The target is the FKBP-type PPIase domain of trigger factor from Beutenbergia cavernae.

Target sequence: GDYVVIDMTATIDGEEVDTVSGVSYEIGSGNMLDGLDEALVGLAADETATFSAPLAGGDRAGEAADVSVTVTAVKVQELP

Starting minibinder sequence: SNNNNAARPGGASPLLFALMLGQLAHKVEEAVSRMKSPKARRRLRRALMRHVEYMMRAKSDRELERAAEDFERRIRRAAAQ

Predicted structure:
């Protein structure tokens, strides 16, 4: 699928517990954040969506977090 | 590289870990689906499980990214056999 560059912030009970930026991700390639691919559908550069997912790791693994994902760049896969 | 995630208690970002682990698991299953040998399939899946422990101990996002890249190369080598 298409590649995007994303920033994500995880919030639990209104408190930011994690943030990551500048991550390249291929939509549909697999991840441990349920709802990420659905949230990315239709987003353009500089647009943000939110979804809820349990964290897979860290001290708060298993806790449901509100994840804000922002697309900072869209890279289109070239067809053969 | 930027140090925005440097010196975090507990190491690398849980969000990054979830993203990279999911991508590796997906690539392993794609590679496994093309393998003829049950022994080779089992070996690659077990290798991923051991690598997850290594990734959980990463001290920074950069270490986590390097660990994931190292395993991607292992997947490609296994898929080429």

All structures and binding outcomes described here are computational predictions, and none comes from an assay.

## Candidate 1: Leu19Phe

Predicted affinity for the Leu19Phe variant goes down relative to the starting design, which serves as the baseline until a candidate improves on it. Leu19, in the binder's first helix, rests against the target's strand residues Met8, Val23 and Tyr25. The variant cannot be placed reliably on the target, so its contacts are unknown. A rigid aromatic ring may fit this hydrophobic patch less well than leucine.

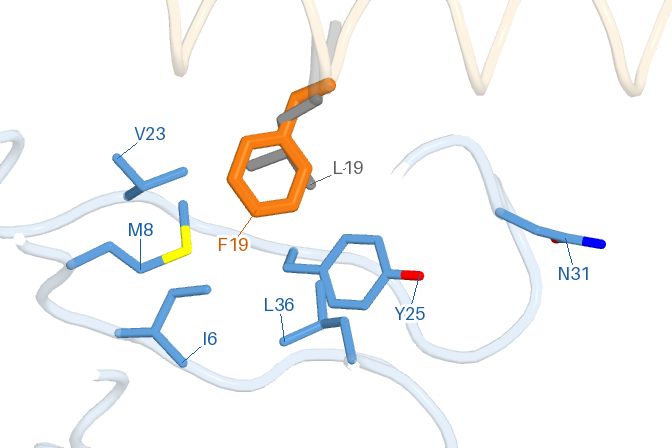
Leu19Phe, with the old side chain in gray, the new one in orange and target residues, including Met8, Val23 and Tyr25, in blue. The close-ups each come from a single predicted structure, whose polar contacts are dashed; the text counts only contacts that most of the models share.

## Candidate 2: Leu19Gly/Gly22His

Of the baseline and the Leu19Gly/Gly22His variant, the better predicted binder is the baseline, by a wide margin. Glycine removes the side chain that covers target Met8, Val23 and Tyr25, while histidine adds bulk where binder Gly22 skims the target from Ser29 to Met32. No dependable complex emerges. Lost packing and crowding are both plausible causes, and this candidate cannot separate them.

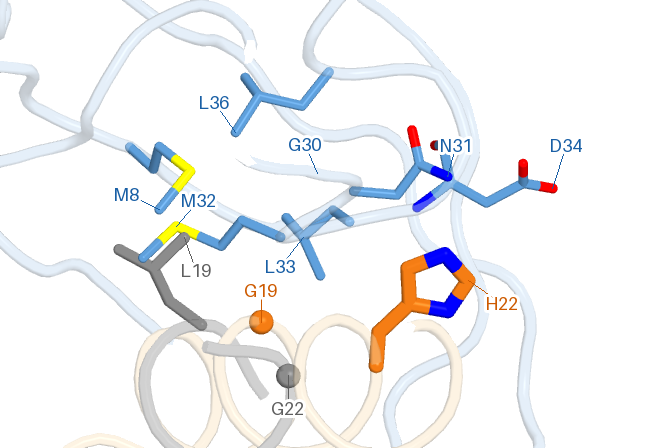
Leu19Gly/Gly22His, shown with target Met8, Gly30, Asn31, Met32 and Leu33.

## Candidate 3: Asn5Leu

Asn5Leu probably makes little difference to binding, as modelled, and is not kept. Position 5 lies in the binder's N-terminal loop, where neither side chain holds a lasting contact with the target. Binder Leu19 picks up packing against target Leu33, without evident benefit.

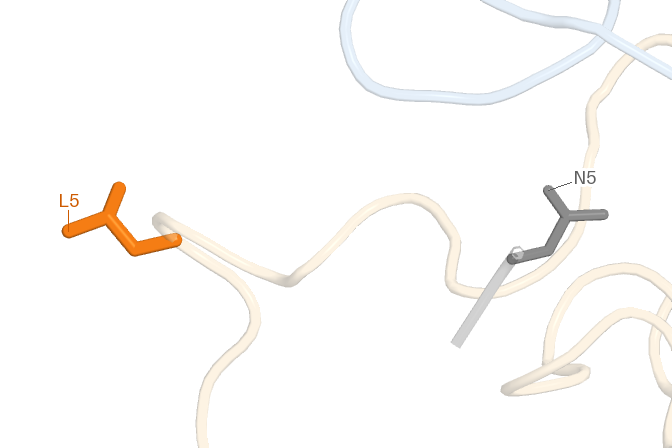
Asn5Leu, with the old binder laid onto the new pose and no target residue near enough to draw.

## Candidate 4: Gly22Arg

With Gly22Arg in this binder, predicted binding to the target drops sharply. Gly22 only grazes target Ser29, Gly30, Asn31 and Met32, yet replacing it is enough to leave the binding mode uncertain. The likely inference is that the absence of a side chain lets the first helix approach this stretch closely, leaving no room for arginine.

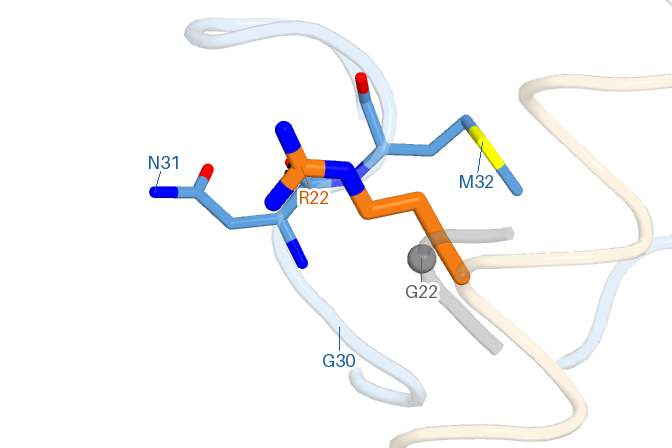
Gly22Arg beside target Gly30, Asn31 and Met32.

## Candidate 5: Leu21Met/Gly22Lys/Gln23Thr

Predicted affinity for the Leu21Met/Gly22Lys/Gln23Thr variant falls steeply. In the baseline, binder Leu21 lies against target Met32, and binder Gln23 meets target Tyr25 while making a backbone hydrogen bond with target Gly30. The variant yields no trustworthy structure to compare. A long side chain at position 22 is again a suspect, although its mutated neighbours may contribute.

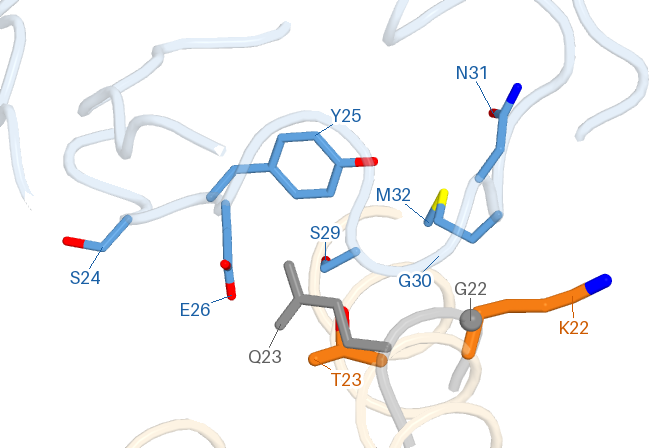
Gly22Lys/Gln23Thr, shown with target Tyr25, Ser29, Gly30, Asn31 and Met32.

## Candidate 6: Leu15Ser/Ala18Tyr/Gln23Asn

Between the baseline and the Leu15Ser/Ala18Tyr/Gln23Asn variant, the predictions strongly favor the baseline. Binder Leu15 nestles among target Met8, Thr9, Ala10, Asp18, Val20, Leu33 and Val67, and binder Ala18 sits against target Met32 and Leu33. Small, polar serine would probably leave the largely hydrophobic Leu15 pocket underfilled. However, the variant's placement is unresolved, and the changes at positions 18 and 23 could also be costly.

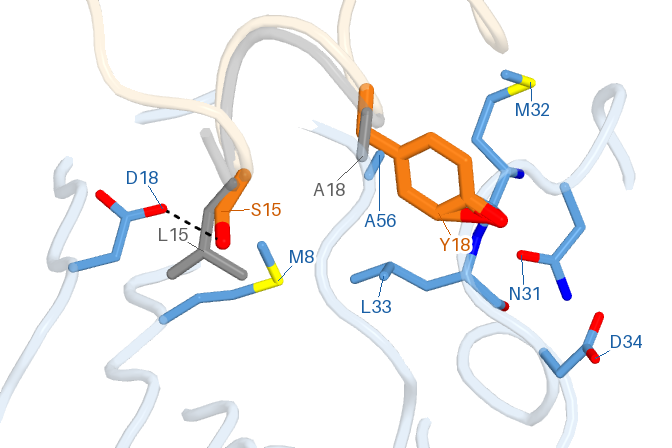
Leu15Ser/Ala18Tyr, shown with target Met8, Asp18, Met32, Leu33 and Ala56.

## Candidate 7: Leu19Lys/Gln23Thr

Leu19Lys/Gln23Thr is expected to impair binding. Both original residues lean on target Tyr25, and without them no convincing arrangement of the complex appears. Lysine would bring a charge into the hydrophobic patch around target Met8 and Val23, while β-branched threonine is generally less suited to a helix than glutamine. Either could account for the decline.

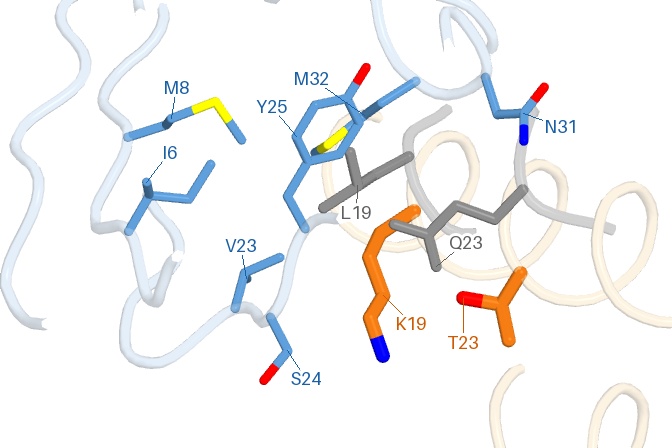
Leu19Lys/Gln23Thr near target Ile6, Met8, Val23 and Tyr25.

## Candidate 8: Ala18Leu

If Ala18Leu is made in this binder, predicted binding stays about the same, and the baseline keeps alanine. Leucine preserves the packing against target Met32 and Leu33 but lacks alanine's backbone hydrogen bond to Met32. This position on the first helix appears to have room for a larger side chain, though the extra hydrophobic bulk brings no net gain.

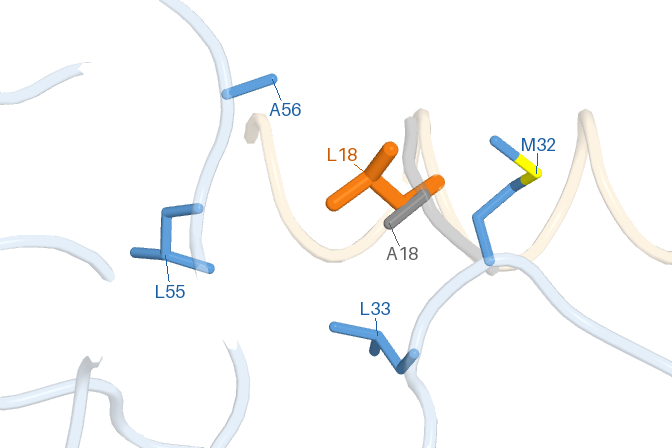
Ala18Leu among target Met32, Leu33, Leu55 and Ala56.

## Candidate 9: Asn5Tyr/Asp61Ser

Predicted affinity for the Asn5Tyr/Asp61Ser variant is essentially unchanged, so neither mutation is retained. Binder position 5 still forms no persistent contact. Asp61, in the binder's third helix, only brushes target Val20, and serine has no regular partner there. Both positions seem peripheral to the interface.

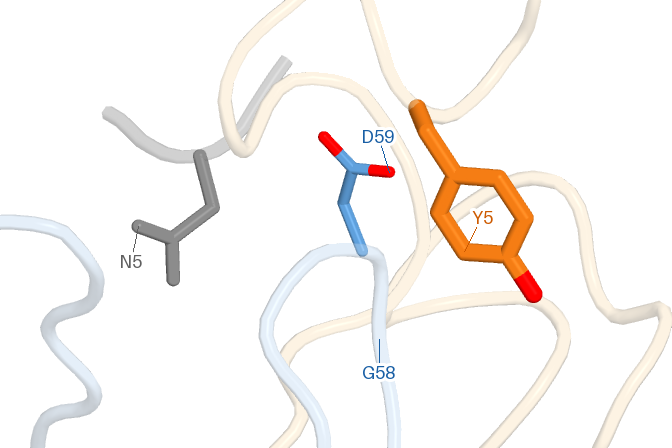
Asn5Tyr with target Gly58 and Asp59, the old binder laid onto the new pose.

## Candidate 10: Leu15Phe/Leu19Val

Of the baseline and the Leu15Phe/Leu19Val variant, the baseline is computed to bind better. The two binder leucines cover adjoining surfaces around target Met8, and their replacements give no well-defined complex. Both new residues are hydrophobic, one larger and one smaller than leucine, which suggests that shape matters at one or both sites.

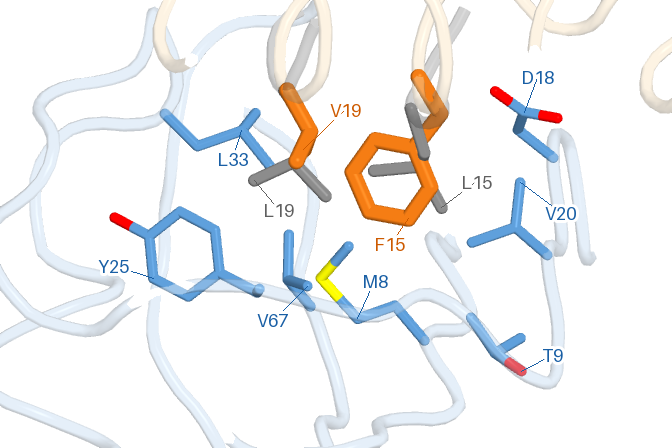
Leu15Phe/Leu19Val, shown with target Met8, Asp18, Val20, Tyr25 and Leu33.

## Candidate 11: Gln23Met

Gln23Met is predicted to improve binding, and the variant becomes the baseline. Methionine keeps the contact with target Tyr25 and extends to target Glu26 and Ser29, giving up the backbone hydrogen bond with target Gly30. Its flexible, nonpolar side chain may suit the tyrosine ring better than an amide does.

Elsewhere, binder Leu19 gains packing against target Ile6 and Leu33, and binder Lys27 forms a hydrogen bond to target Tyr3. Binder Ala18 loses its backbone bond with target Met32.

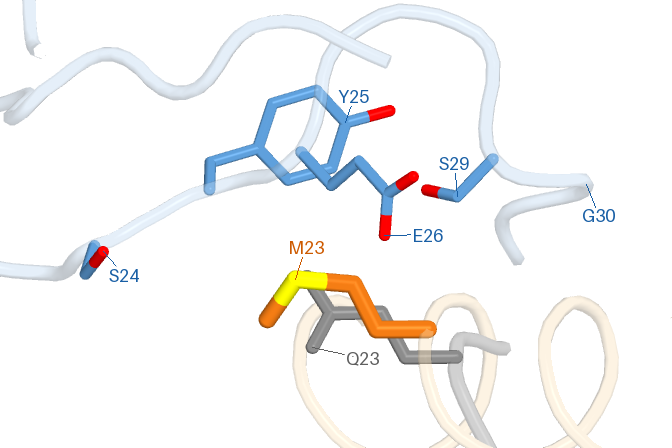
Gln23Met beside target Tyr25, Glu26, Ser29 and Gly30.

## Candidate 12: Ala7Lys/Pro9His/Leu15Ala

With Ala7Lys/Pro9His/Leu15Ala added to the new baseline, modelled binding goes down sharply. In the binder's loop, Ala7 scarcely reaches target Asp59 and Pro9 has no stable partner, whereas Leu15 fills the pocket lined by target Met8, Ala10, Val20 and Leu33. The variant has no reliable docked position. Emptying that pocket is the likeliest cause, though the loop mutations are not tested separately.

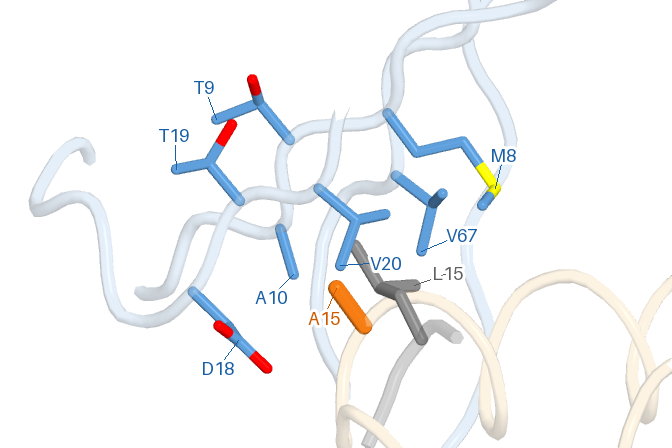
Leu15Ala among target Met8, Thr9, Ala10, Asp18 and Val20.

## Candidate 13: Glu72Asp

Predicted affinity for the Glu72Asp variant goes down. Neither residue at this site in the binder's third helix steadily touches the target, so local contacts do not explain the result. Farther away, binder Lys27 loses its hydrogen bond to target Tyr3 and its salt bridge with target Glu26, and binder Leu19 leaves target Ile6. Binder His26 gains a hydrogen bond to the backbone of target Ser29. Aspartate's lower helix propensity might act indirectly.

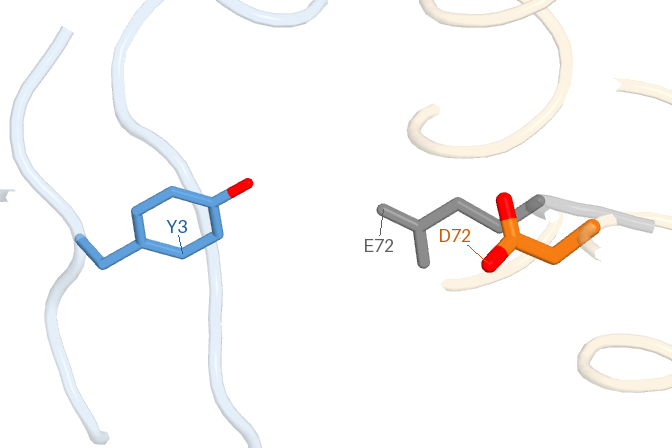
Glu72Asp, shown with target Tyr3.

## Candidate 14: Pro14His

Between the baseline and the Pro14His variant, the stronger predicted binder is the baseline. Pro14, near the start of the binder's first helix, rests on target Gly57. Histidine keeps that contact, reaches target Gly58 and makes a backbone hydrogen bond to target Asp18, while binder Leu19 loses target Ile6. Proline's rigidity may be worth more here than the added contacts.

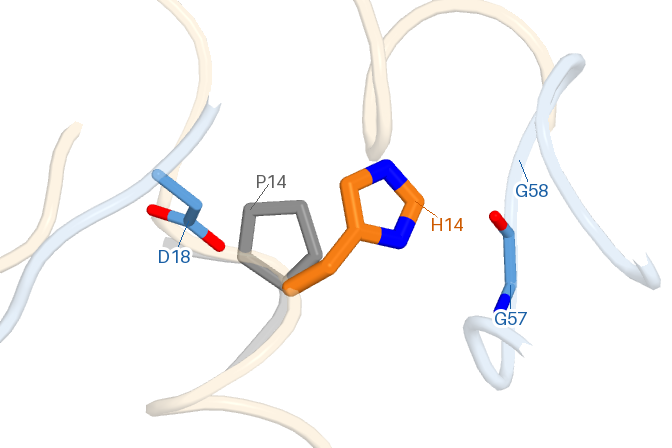
Pro14His near target Asp18, Gly57 and Gly58.

## Candidate 15: Ala18Gln/Leu21Ala

Ala18Gln/Leu21Ala is expected to improve binding, and both mutations join Gln23Met in the baseline. Where binder Ala18 touches only target Leu33, glutamine lies against target Met32, Leu33, Leu55 and Ala56 and hydrogen-bonds to the backbones of Met32, Pro54 and Ala56. Shortening binder Leu21 gives up most of its contact with target Met32. Binder Phe17 also gains packing against target Ala56, and binder Arg8 bonds to the backbone of target Thr19.

Since leucine at position 18 was neutral earlier, the amide's pairing with target backbone is an attractive explanation, but no variant isolates it from Leu21Ala.

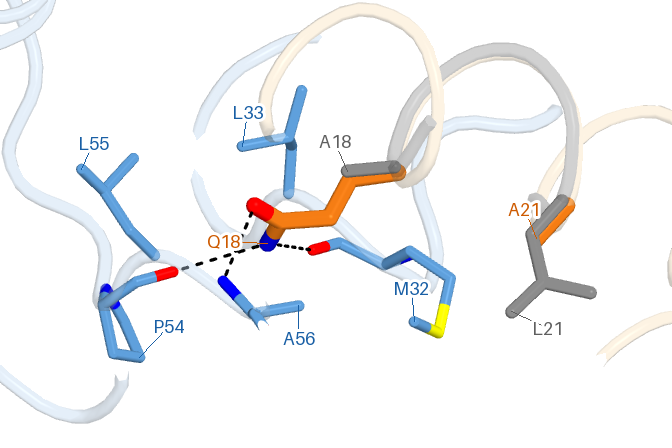
Ala18Gln/Leu21Ala among target Met32, Leu33, Pro54, Leu55 and Ala56.

## Candidate 16: Glu30Arg/His51Arg/Arg62Val

If Glu30Arg/His51Arg/Arg62Val is made in this binder, predicted binding goes up, and all three mutations are carried forward. Glu30, on the binder's first helix, places a negative charge near target Glu26, and arginine turns that pairing into a salt bridge. Binder positions 51 and 62, in the second and third helices, have no sustained target contact before or after. Binder Arg8 loses its bond to target Thr19. The charge reversal is the most direct explanation, although it is not tested alone.

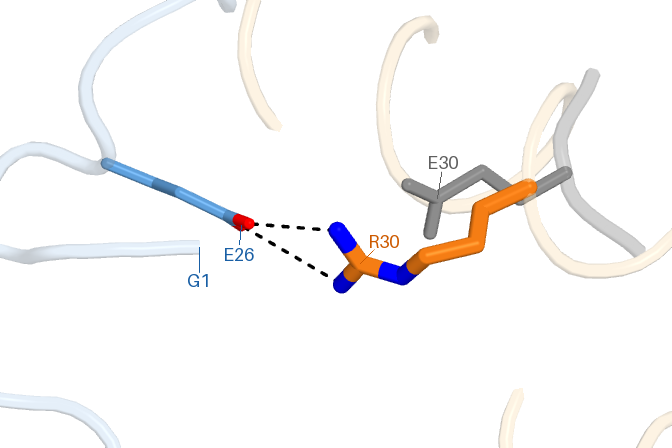
Glu30Arg, shown with target Gly1 and Glu26.

## Candidate 17: Leu19Phe

Predicted affinity for the Leu19Phe variant of the current baseline falls steeply. Phenylalanine retains target Met8, Val23 and Tyr25 but trades target Ile6 and Leu33 for Asn31 and Leu36, and the binder shifts. Binder Leu16 and His26 gain contacts with target Val20 and Gly30, respectively, while binder Leu15 loses target Thr9, Ala10 and Leu55. The ring appears to fit only by partly unseating Leu15, consistent with the decline in candidate 1.

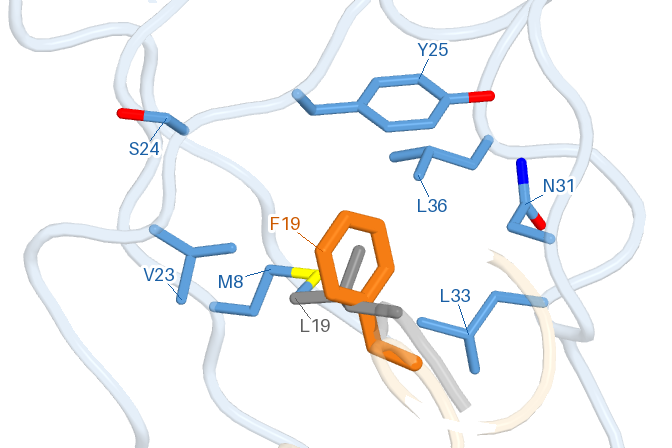
Leu19Phe among target Met8, Val23, Tyr25, Asn31, Leu33 and Leu36.

## Candidate 18: Leu15Met/Gln18Tyr

Of the baseline and the Leu15Met/Gln18Tyr variant, the baseline is by far the better predicted binder. Methionine keeps much of leucine's footprint and adds target Thr19, but misses target Leu33 and Leu55. Tyrosine loses those same residues, along with the hydrogen bonds to target Met32 and Pro54, keeping the one to Ala56. Binder Phe17 also leaves target Ala56, and binder Gly22 loses a backbone hydrogen bond to target Asn31. A looser fit around target Leu33 and Leu55 may be responsible, through either mutation or both.

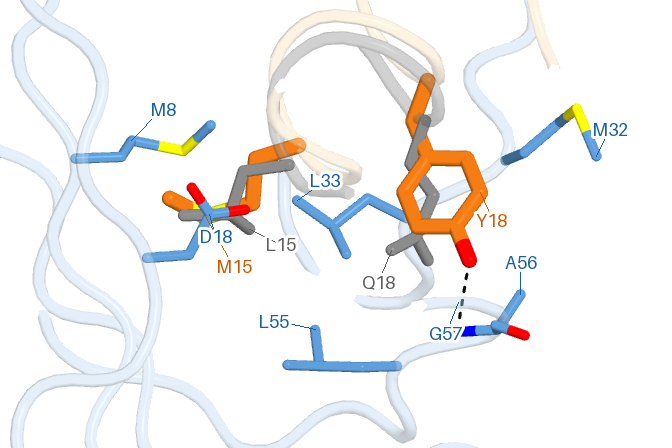
Leu15Met/Gln18Tyr, shown with target Met8, Asp18, Met32, Leu33, Leu55 and Ala56.

## Final design and target preferences

The best design is candidate 16, which carries Ala18Gln/Leu21Ala/Gln23Met/Glu30Arg/His51Arg/Arg62Val. Its interface is modelled with confidence, and it is predicted to bind far better than the starting design.

Final sequence: SNNNNAARPGGASPLLFQLMAGMLAHKVERAVSRMKSPKARRRLRRALMRRVEYMMRAKSDVELERAAEDFERRIRRAAAQ

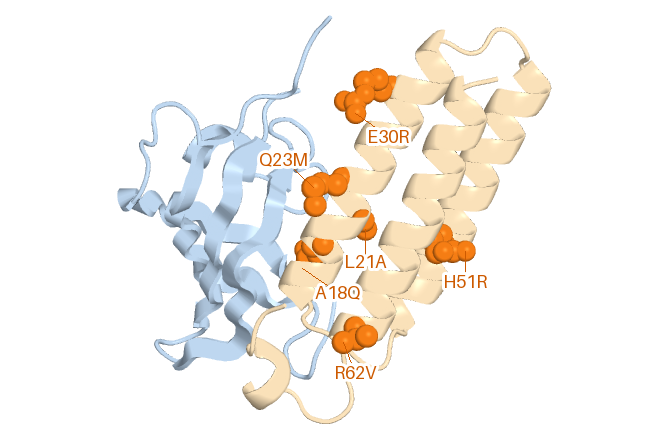
The whole final complex, with the target in pale blue, the binder in pale orange and side chains that differ from the start as orange spheres.

The predictions favor a binder whose first helix carries the interface, anchored by leucines at positions 15 and 19 on the hydrophobic surface around target Met8 and Leu33. Target Asp18 secures one end through hydrogen bonds with binder Ser13 and the Leu15 backbone. Proline is preferred to histidine at position 14, and glycine is favored at 22, where the helix passes close to target Asn31.

Around this core, the favored binder has glutamine at 18 to bond with target backbone, accompanied by alanine at 21, and methionine at 23 against target Tyr25. Its positively charged Lys27 and Arg30 complement target Glu26.

The predictions argue against large side chains at binder position 22, an aromatic ring at 19 and probably a negative charge at 30. Every candidate that replaces Leu15 or Leu19 fares worse, although most carry other mutations too. Hydrophobic substitutions at loop position 5 offer no predicted gain, and Glu72Asp suggests that even a conservative mutation outside the interface can carry a cost.